Tuning a nanobody against a plasmid stabilization protein

The target, a plasmid stabilization system protein from Methanoregulaceae: MYQIRLSRRAEKDLAAIPREHRIHIEQRLEEFAAHPEARHDVVKVRDSPKVAPRYRMRIGEYRATFFIFRDILLIEIITIGKKKNFDY

The starting nanobody: QWQLVESGGGLVQAGGSLRLSCTASGFTIDDFYVGWYRQTAGNEREWVALITDRGNTQYADSVKGRFTISRDNAKNTVYLQMNSLKPEDTAVYYCTAIDYISPDIEIEYWGQGTPVTVSS

The predicted pose of the binder on its target:
């Protein structure tokens, strides 16, 4: 079972999200950490140029990005936010 | 002005060691993710190592067990200790400071690179 830790950025992101959405996001992340082998809406981010493996989970209108540290069973959440609309 | 400056590169024989440094000036790296990348002639840059703002580390498979990334926020510096060097490690090594803004956007600040040559 993985532990979840928030980066400093992710802590700020989550605190700015309305409570009902925050609870849902936390629940979905905990479900992923408990059963990462189960079906989740998770993709690997970035194919080129080669970068450190980073993952993104869709949770309703929100996305969470994270690193997985398999050796210590840790998921570190990097950012949480809605899909970024370009400045239009 | 904001800069990242790499140092510690040079010529070393296979099996040897080098320690690269990446020092920021004009900003603090405390909340940044810092990565090392390397590039050989004619190829894309490849990721080598990452250290998060909380100090967790990740490595490319090709360097696991040989390379160690660490940070010293008081010195505004990140290190890459490279042991058991192989000729395949020959490259220009770049330090990056990464600000992950949102799930879809990041900003990368790059140094100018430090060359490493590993001879057989």
């Amino acid at each position: 079972m993985y532990q979840i830790r928030l980066s400093r950025r992710a802590e700020k992101d989550l605190a700015a999200i309305p409570r009902e959405h925050r609870i849902h996001i936390e629940q979905r992340l905990e479900e992923f950490a408990a059963h990462p082998e189960a079906r989740h809406d998770v993709v690997k981010v970035r194919d080129s140029p080669k970068v450190a493996p980073r993952y993104r989970m869709r949770i309703g209108e929100y996305r969470a990005t994270f690193f997985i540290f398999r050796d210590i069973l840790l998921i570190e959440i990097i950012t949480i936010g809605k899909k970024k609309n370009f400045d239009y | 002005q904001w800069q990242l400056v790499e140092s510690g590169g040079g010529l070393v024989q296979a099996g040897g060691s080098l320690r690269l440094s990446c020092t920021a000036s004009g900003f603090t790296i405390d909340d940044f993710y810092v990565g090392w990348y390397r590039q050989t002639a004619g190829n894309e840059r490849e990721w080598v190592a990452l250290i998060t703002d909380r100090g967790n580390t990740q490595y490319a498979d090709s360097v696991k067990g040989r390379f160690t990334i660490s940070r010293d926020n008081a010195k505004n510096t990140v290190y890459l200790q490279m042991n058991s060097l192989k000729p395949e490690d020959t490259a220009v090594y770049y330090c990056t400071a990464i600000d992950y803004i949102s799930p879809d956007i990041e900003i990368e600040y790059w140094g100018q690179g430090t060359p490493v040559t590993v001879s057989s």

The site centers on the target's strands, where F67, F69 and I78 form a hydrophobic patch beside the acidic E76. Around it lie basic target residues, including R8, R9, K50, R54 and R63. All three nanobody CDR loops and part of the framework make contact.

Numbering runs sequentially along each chain, not by an antibody scheme, and residues are the binder's unless assigned to the target. Every structure and outcome here is computed, and nothing is measured. Each variant is built on, and compared with, the baseline: the best design so far.

What does D99→N/Y100→R do in CDR3? D99 forms a salt bridge with target R9, while Y100 bonds to that arginine through its backbone and rests against target R54, F67 and I78.

Result: The variant scores below the baseline and has no reliable pose. Arginine probably suits a hydrophobic patch with a positive rim poorly, though either change could be responsible.

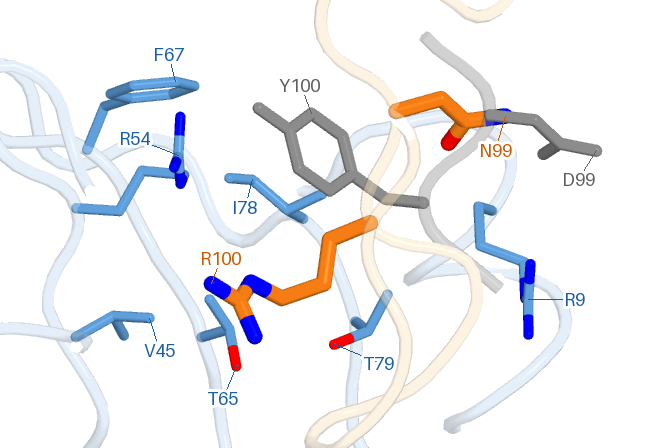
D99→N/Y100→R near target R9, R54, F67 and I78, with old side chains in gray, new ones in orange and target residues in blue. Dashes in these pictures mark polar contacts in a single prediction; the description keeps to bonds found in a majority of the models.

How does P103→D fare? This CDR3 proline nestles against target R63, T79, I80 and G81.

Result: Predicted binding is weaker, and the binder's placement becomes uncertain. Even with target R63 nearby, an acid apparently cannot replace the ring's packing or rigidity.

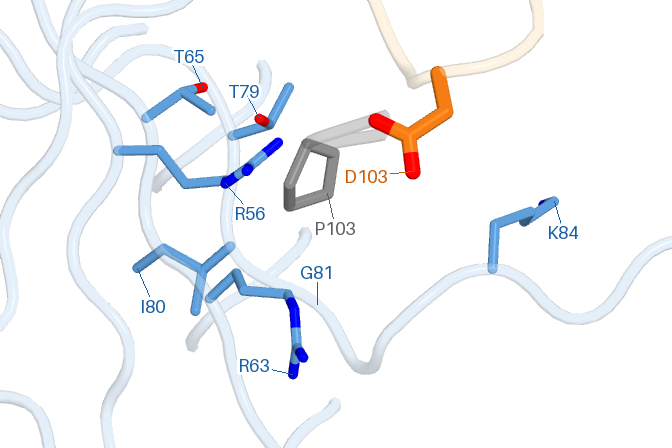
P103→D, overlaid on the earlier pose, near target R63, T79, I80 and G81.

What about S102→D next door, where the serine only grazes target T79?

Result: The change is expected to reduce affinity. No dependable complex emerges, and the serine's light contact does not explain why.

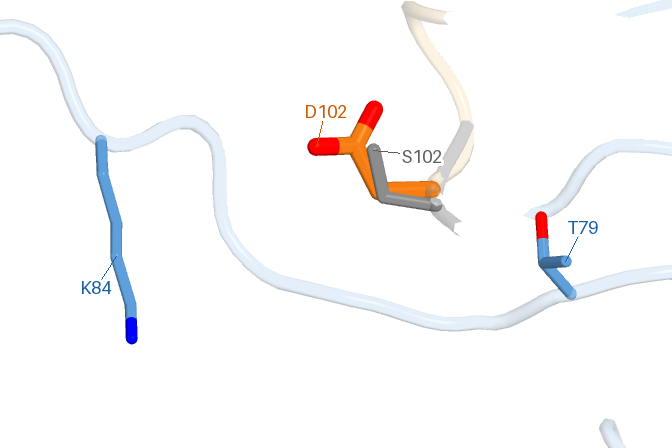
S102→D beside target T79 and K84.

What happens with P103→S, which puts a small, neutral side chain where proline meets target R63 and T79 through G81?

Result: It scores below the baseline, without a settled pose. Since serine and aspartate both lose ground, the missing ring is a likelier cause than charge alone.

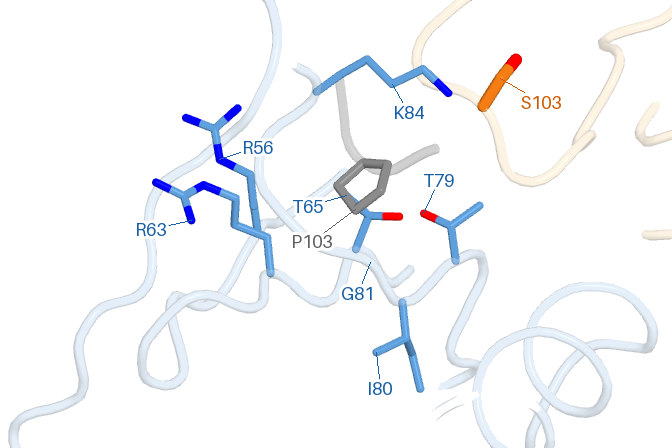
P103→S, overlaid on the earlier pose, near target R63, T79 and I80.

Where does D30→Q/P103→G lead? In CDR1, the D30 backbone hydrogen-bonds to target R8, and P103 lies against target R63 and the strand around I80.

Result: Predicted binding weakens, leaving no trustworthy contacts to read. Flexible glycine may loosen CDR3, in keeping with the other proline replacements, but D30→Q could also contribute.

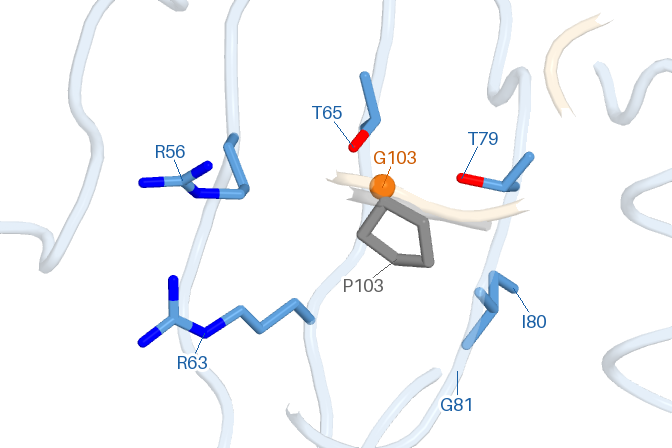
P103→G near target R63, T79, I80 and G81.

How does R54→S affect CDR2? Binder R54 forms a salt bridge with target E11, bonds to the target L6 backbone and touches target S7 and E76, but sits near the like-charged target R8.

Result: The variant scores about level with the baseline and is not kept. S54 hydrogen-bonds to target R5 and E76, while D53 loses its bond to the target R8 backbone. New bonds and less repulsion may offset the lost contacts.

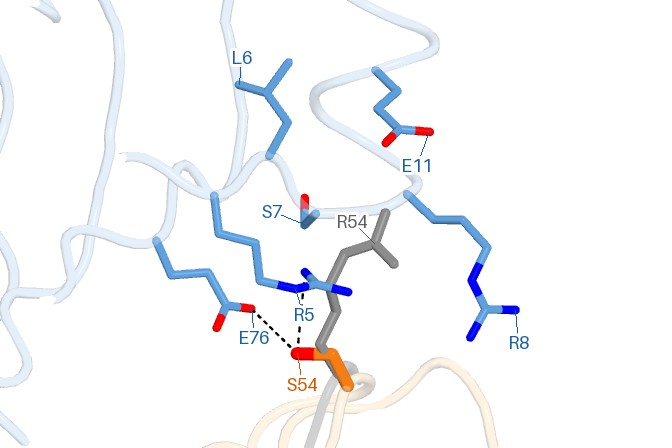
Binder R54→S among target R5, L6, R8, E11 and E76.

What comes of I105→W, enlarging a CDR3 residue that leans on target K84?

Result: Tryptophan is expected to reduce affinity. The complex is too uncertain to interpret, though the bulky ring may be hard to accommodate.

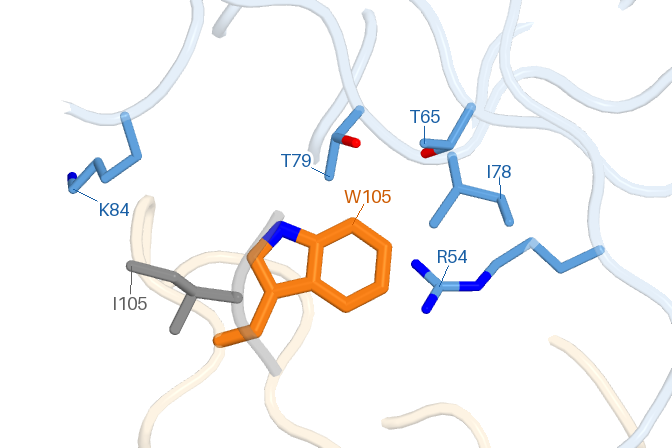
I105→W, overlaid on the earlier pose, near target R54, I78 and K84.

What is the effect of D53→K/S102→R? D53 in CDR2 touches target S7 and bonds to the target R8 backbone, close to another acid, target E76. S102 brushes target T79.

Result: The pair scores below the baseline and cannot be placed with confidence. Added positive charge plausibly repels this arginine-rich site, but the two changes are not separated.

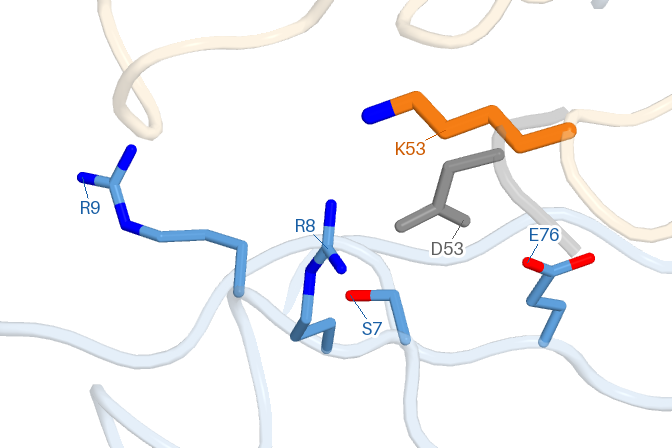
D53→K near target S7, R8, R9 and E76.

How does L50→F/D99→K compare? L50 in CDR2 contacts target F67, and D99 pairs with target R9.

Result: Predicted binding is essentially unchanged, so the starting design remains the baseline. F50 reaches target V51 and A52 as well as F67, while K99 finds no steady partner. D53 loses its bond to the target R8 backbone, and binder R54 no longer crowds that arginine. Extra packing may balance the lost salt bridge, or neither may matter much.

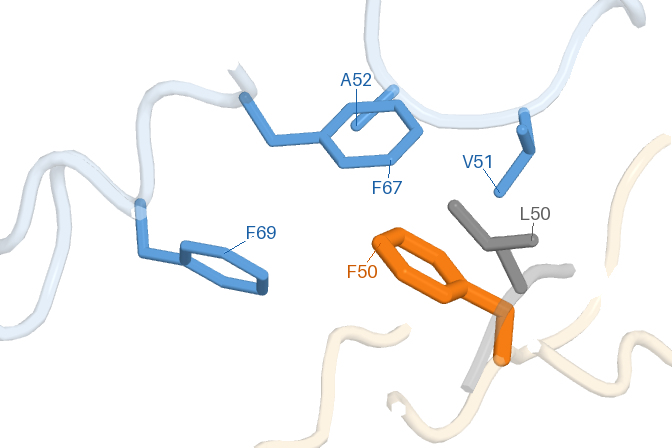
L50→F beside target V51, A52 and F67.

What does Y100→H do on its own? The tyrosine lies across target R54, F67 and I78, with its backbone bonded to target R9.

Result: Histidine scores below tyrosine and yields no convincing pose. Its smaller, more polar ring probably covers the patch less well.

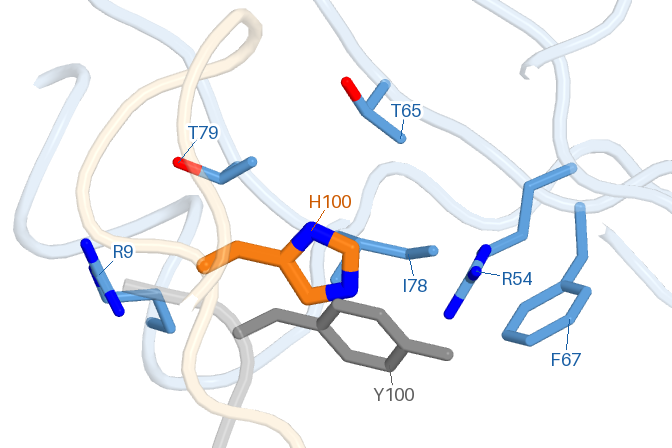
Y100→H near target R9, R54, F67 and I78.

What follows from Y33→P/I105→T? Y33 in CDR1 touches target F67 and I78 and hydrogen-bonds to target E76, while I105 rests on target K84.

Result: Predicted binding is far stronger, and this becomes the baseline. Neither new residue holds a steady target contact, yet two salt bridges appear elsewhere: D53 with target R8, and D104 with target R63. Smaller side chains may let the loops settle better, although this variant cannot show which change matters.

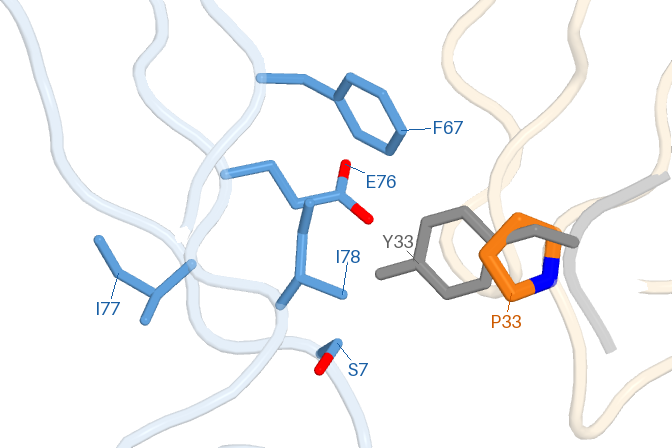
Y33→P near target F67, E76 and I78.

Does the extra carbon of D53→E matter? D53 now touches target S7 and holds target R8 by both a salt bridge and a bond to its backbone, while still lying near target E76.

Result: The change is expected to enhance affinity and is carried forward. E53 retains those favorable contacts, adds packing against target R8 and no longer sits close to target E76. The longer side chain seems to place the same charge more comfortably.

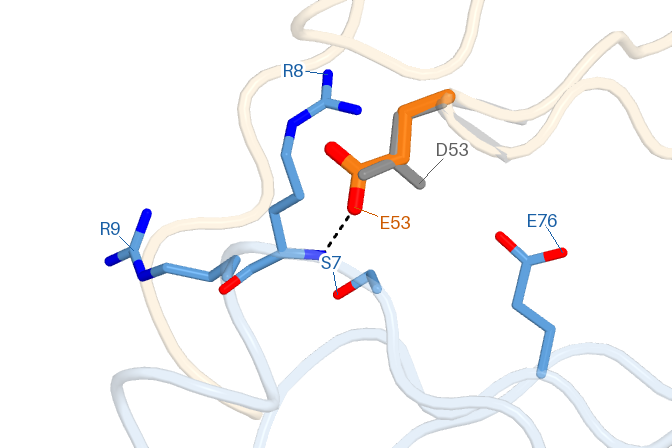
D53→E beside target S7, R8 and E76.

What about Y100→F, which removes just the hydroxyl from the ring against target R54, F67 and I78?

Result: This scores far below the baseline. F100 touches the same three residues but loses its backbone hydrogen bond to target R9. The hydroxyl has no evident partner, so the contacts do not readily explain so large a drop.

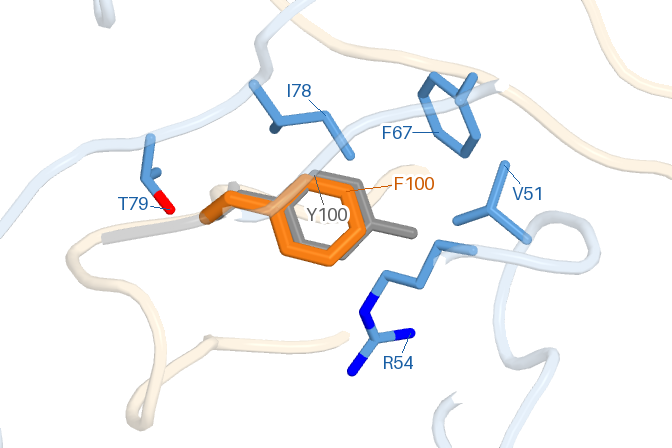
Y100→F near target R54, F67 and I78.

How does Q58→I play out? This CDR2 glutamine lies against target F69 and hydrogen-bonds to the target I68 backbone.

Result: Predicted binding is weaker. I58 still touches target F69, but it gives up the hydrogen bond without gaining a contact, which likely accounts for the loss.

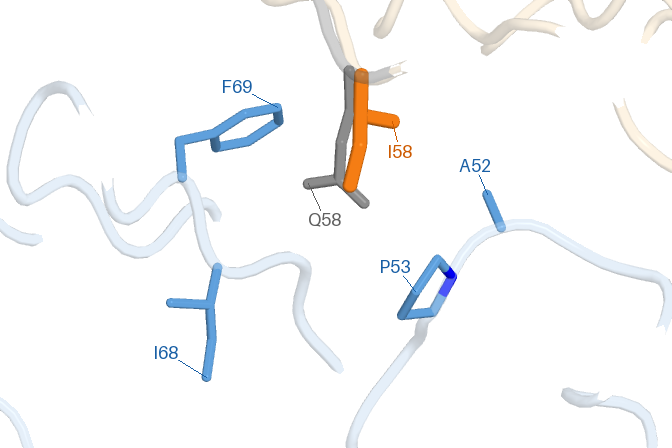
Q58→I beside target I68 and F69.

What happens when P33→Y restores the original tyrosine while T105 stays? The proline only skims target F67.

Result: The reversal is expected to reduce affinity sharply. Y33 regains its contacts with target F67, I78 and E76, and the P103 backbone bonds to target T65. However, framework W47 loses a backbone-to-backbone bond with target K50, T52 leaves target F67, and binder R54 leaves target S7. This isolates position 33 as important: tyrosine seems to make its own contacts at the expense of the wider fit.

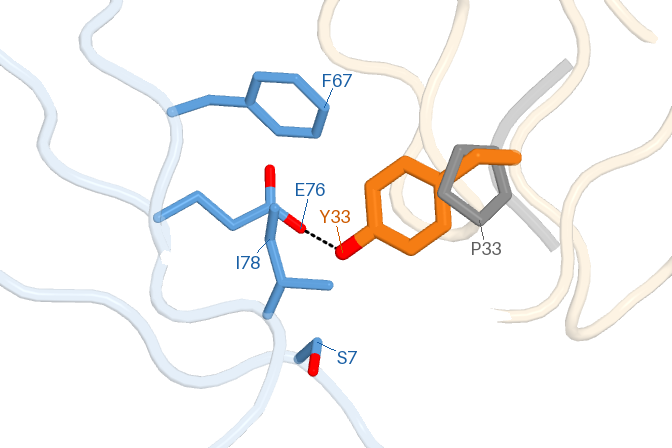
P33→Y near target S7, F67, E76 and I78.

What does E53→D/E106→Q bring? E53 engages target S7 and R8, and E106 in CDR3 forms a salt bridge with target R54.

Result: Together they score below the baseline. D53 keeps the salt bridge to target R8 but again approaches target E76, and Q106 offers target R54 only a hydrogen bond. D31 also loses its salt bridge to target R8, and W47 its contact with target P53. Poorer charge pairing at either changed position could be the cause.

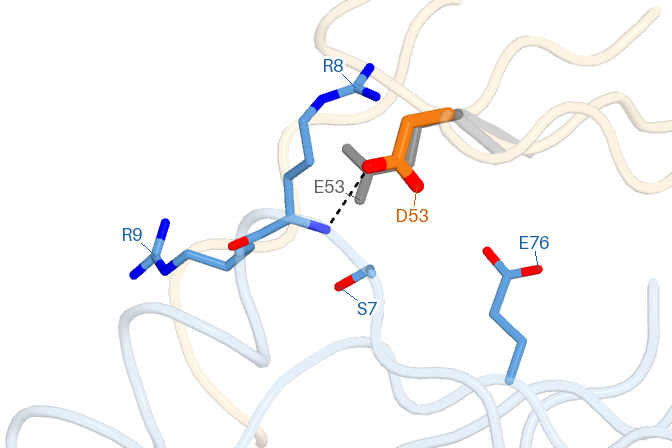
E53→D beside target S7, R8 and E76.

How does CDR2 respond to E53→R/N56→Y? E53 pairs with target R8, while N56 touches target F69 and hydrogen-bonds to target E76.

Result: Predicted binding is much weaker, with no credible pose. Arginine near target R8 and R9 is probably repelled, and tyrosine may crowd the space asparagine fits, but their shares are unknown.

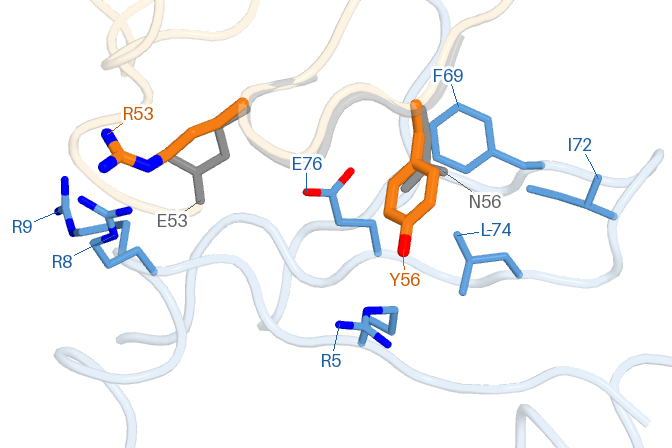
E53→R/N56→Y near target R8, R9, F69 and E76.

Where does Q58→M/E108→F land? Q58 contacts target F69 and the target I68 backbone, whereas E108 in CDR3 has no lasting target contact.

Result: The variant scores above the baseline and replaces it. M58 loses the hydrogen bond, as isoleucine does, but reaches both target F67 and F69. Framework E44 also gains contact with target K50. Methionine's flexible, nonpolar reach is a plausible reason, though F108, which has no steady target partner, could help indirectly.

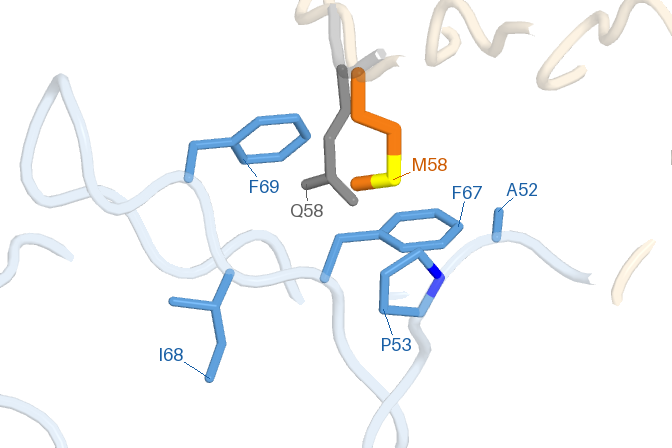
Q58→M beside target F67, I68 and F69.

What does T57→R/Y100→L do? T57 in CDR2 makes glancing contact with target F69. Y100 covers target R54, F67 and I78, though in this baseline it lacks the backbone bond to target R9.

Result: The pair scores far below the baseline. R57 hardly engages target F69 either. L100 keeps target R54 and I78 but loses F67, while backbone bonds form from L100 to target R9 and from P103 to target T65. R57 may contribute, but alongside the other variants at position 100, this suggests the tyrosine side chain matters more than the backbone bond.

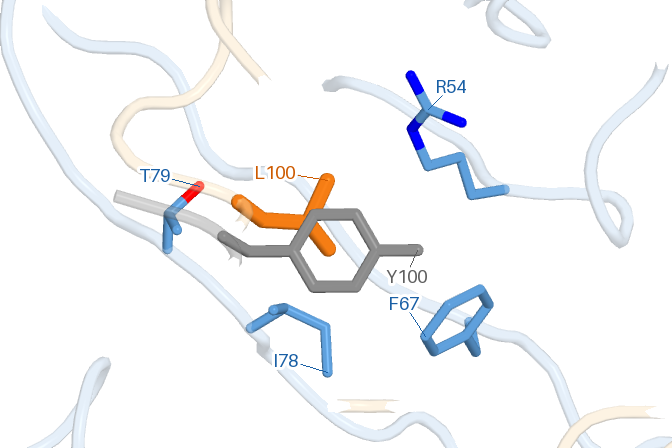
Y100→L near target R54, F67 and I78.

The best design overall carries Y33→P/D53→E/Q58→M/I105→T/E108→F. Its interface is modelled with confidence, and its predicted binding is far stronger than that of the start.

Its sequence: QWQLVESGGGLVQAGGSLRLSCTASGFTIDDFPVGWYRQTAGNEREWVALITERGNTMYADSVKGRFTISRDNAKNTVYLQMNSLKPEDTAVYYCTAIDYISPDTEIFYWGQGTPVTVSS

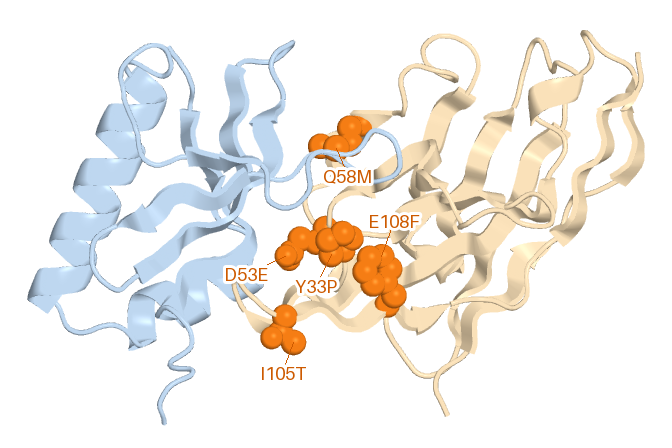
The final complex, with the target in pale blue, the binder in pale orange and side chains that differ from the start as orange spheres.

For this target, the predictions favor a binder that covers the hydrophobic center and meets the positive rim with acids. At the center, L50, T52, N56, M58 and Y100 between them cover target F67, F69 and I78, while T52 and N56 hydrogen-bond to target E76. Tyrosine is preferred at 100, even over phenylalanine, and flexible methionine appears to suit 58 better than branched isoleucine. Framework W47 extends the interface along target K50 through P53.

At the rim, D31 and E53 pair with target R8, D99 with target R9, E44 with target K50, E106 with target R54 and D104 with target R63. Glutamate is favored over aspartate at 53. Not every salt bridge looks essential, since variants lacking D99 or binder R54 can score level.

The predictions also favor proline at 103, where it packs directly, and at 33, where it seems to let other residues fit. They argue against tyrosine at 33, tryptophan at 105, aspartate at 102 and, on the evidence of paired changes, positive charge at 53. As position 33 suggests, a side chain is best judged by its effect on the whole interface as well as by its own contacts.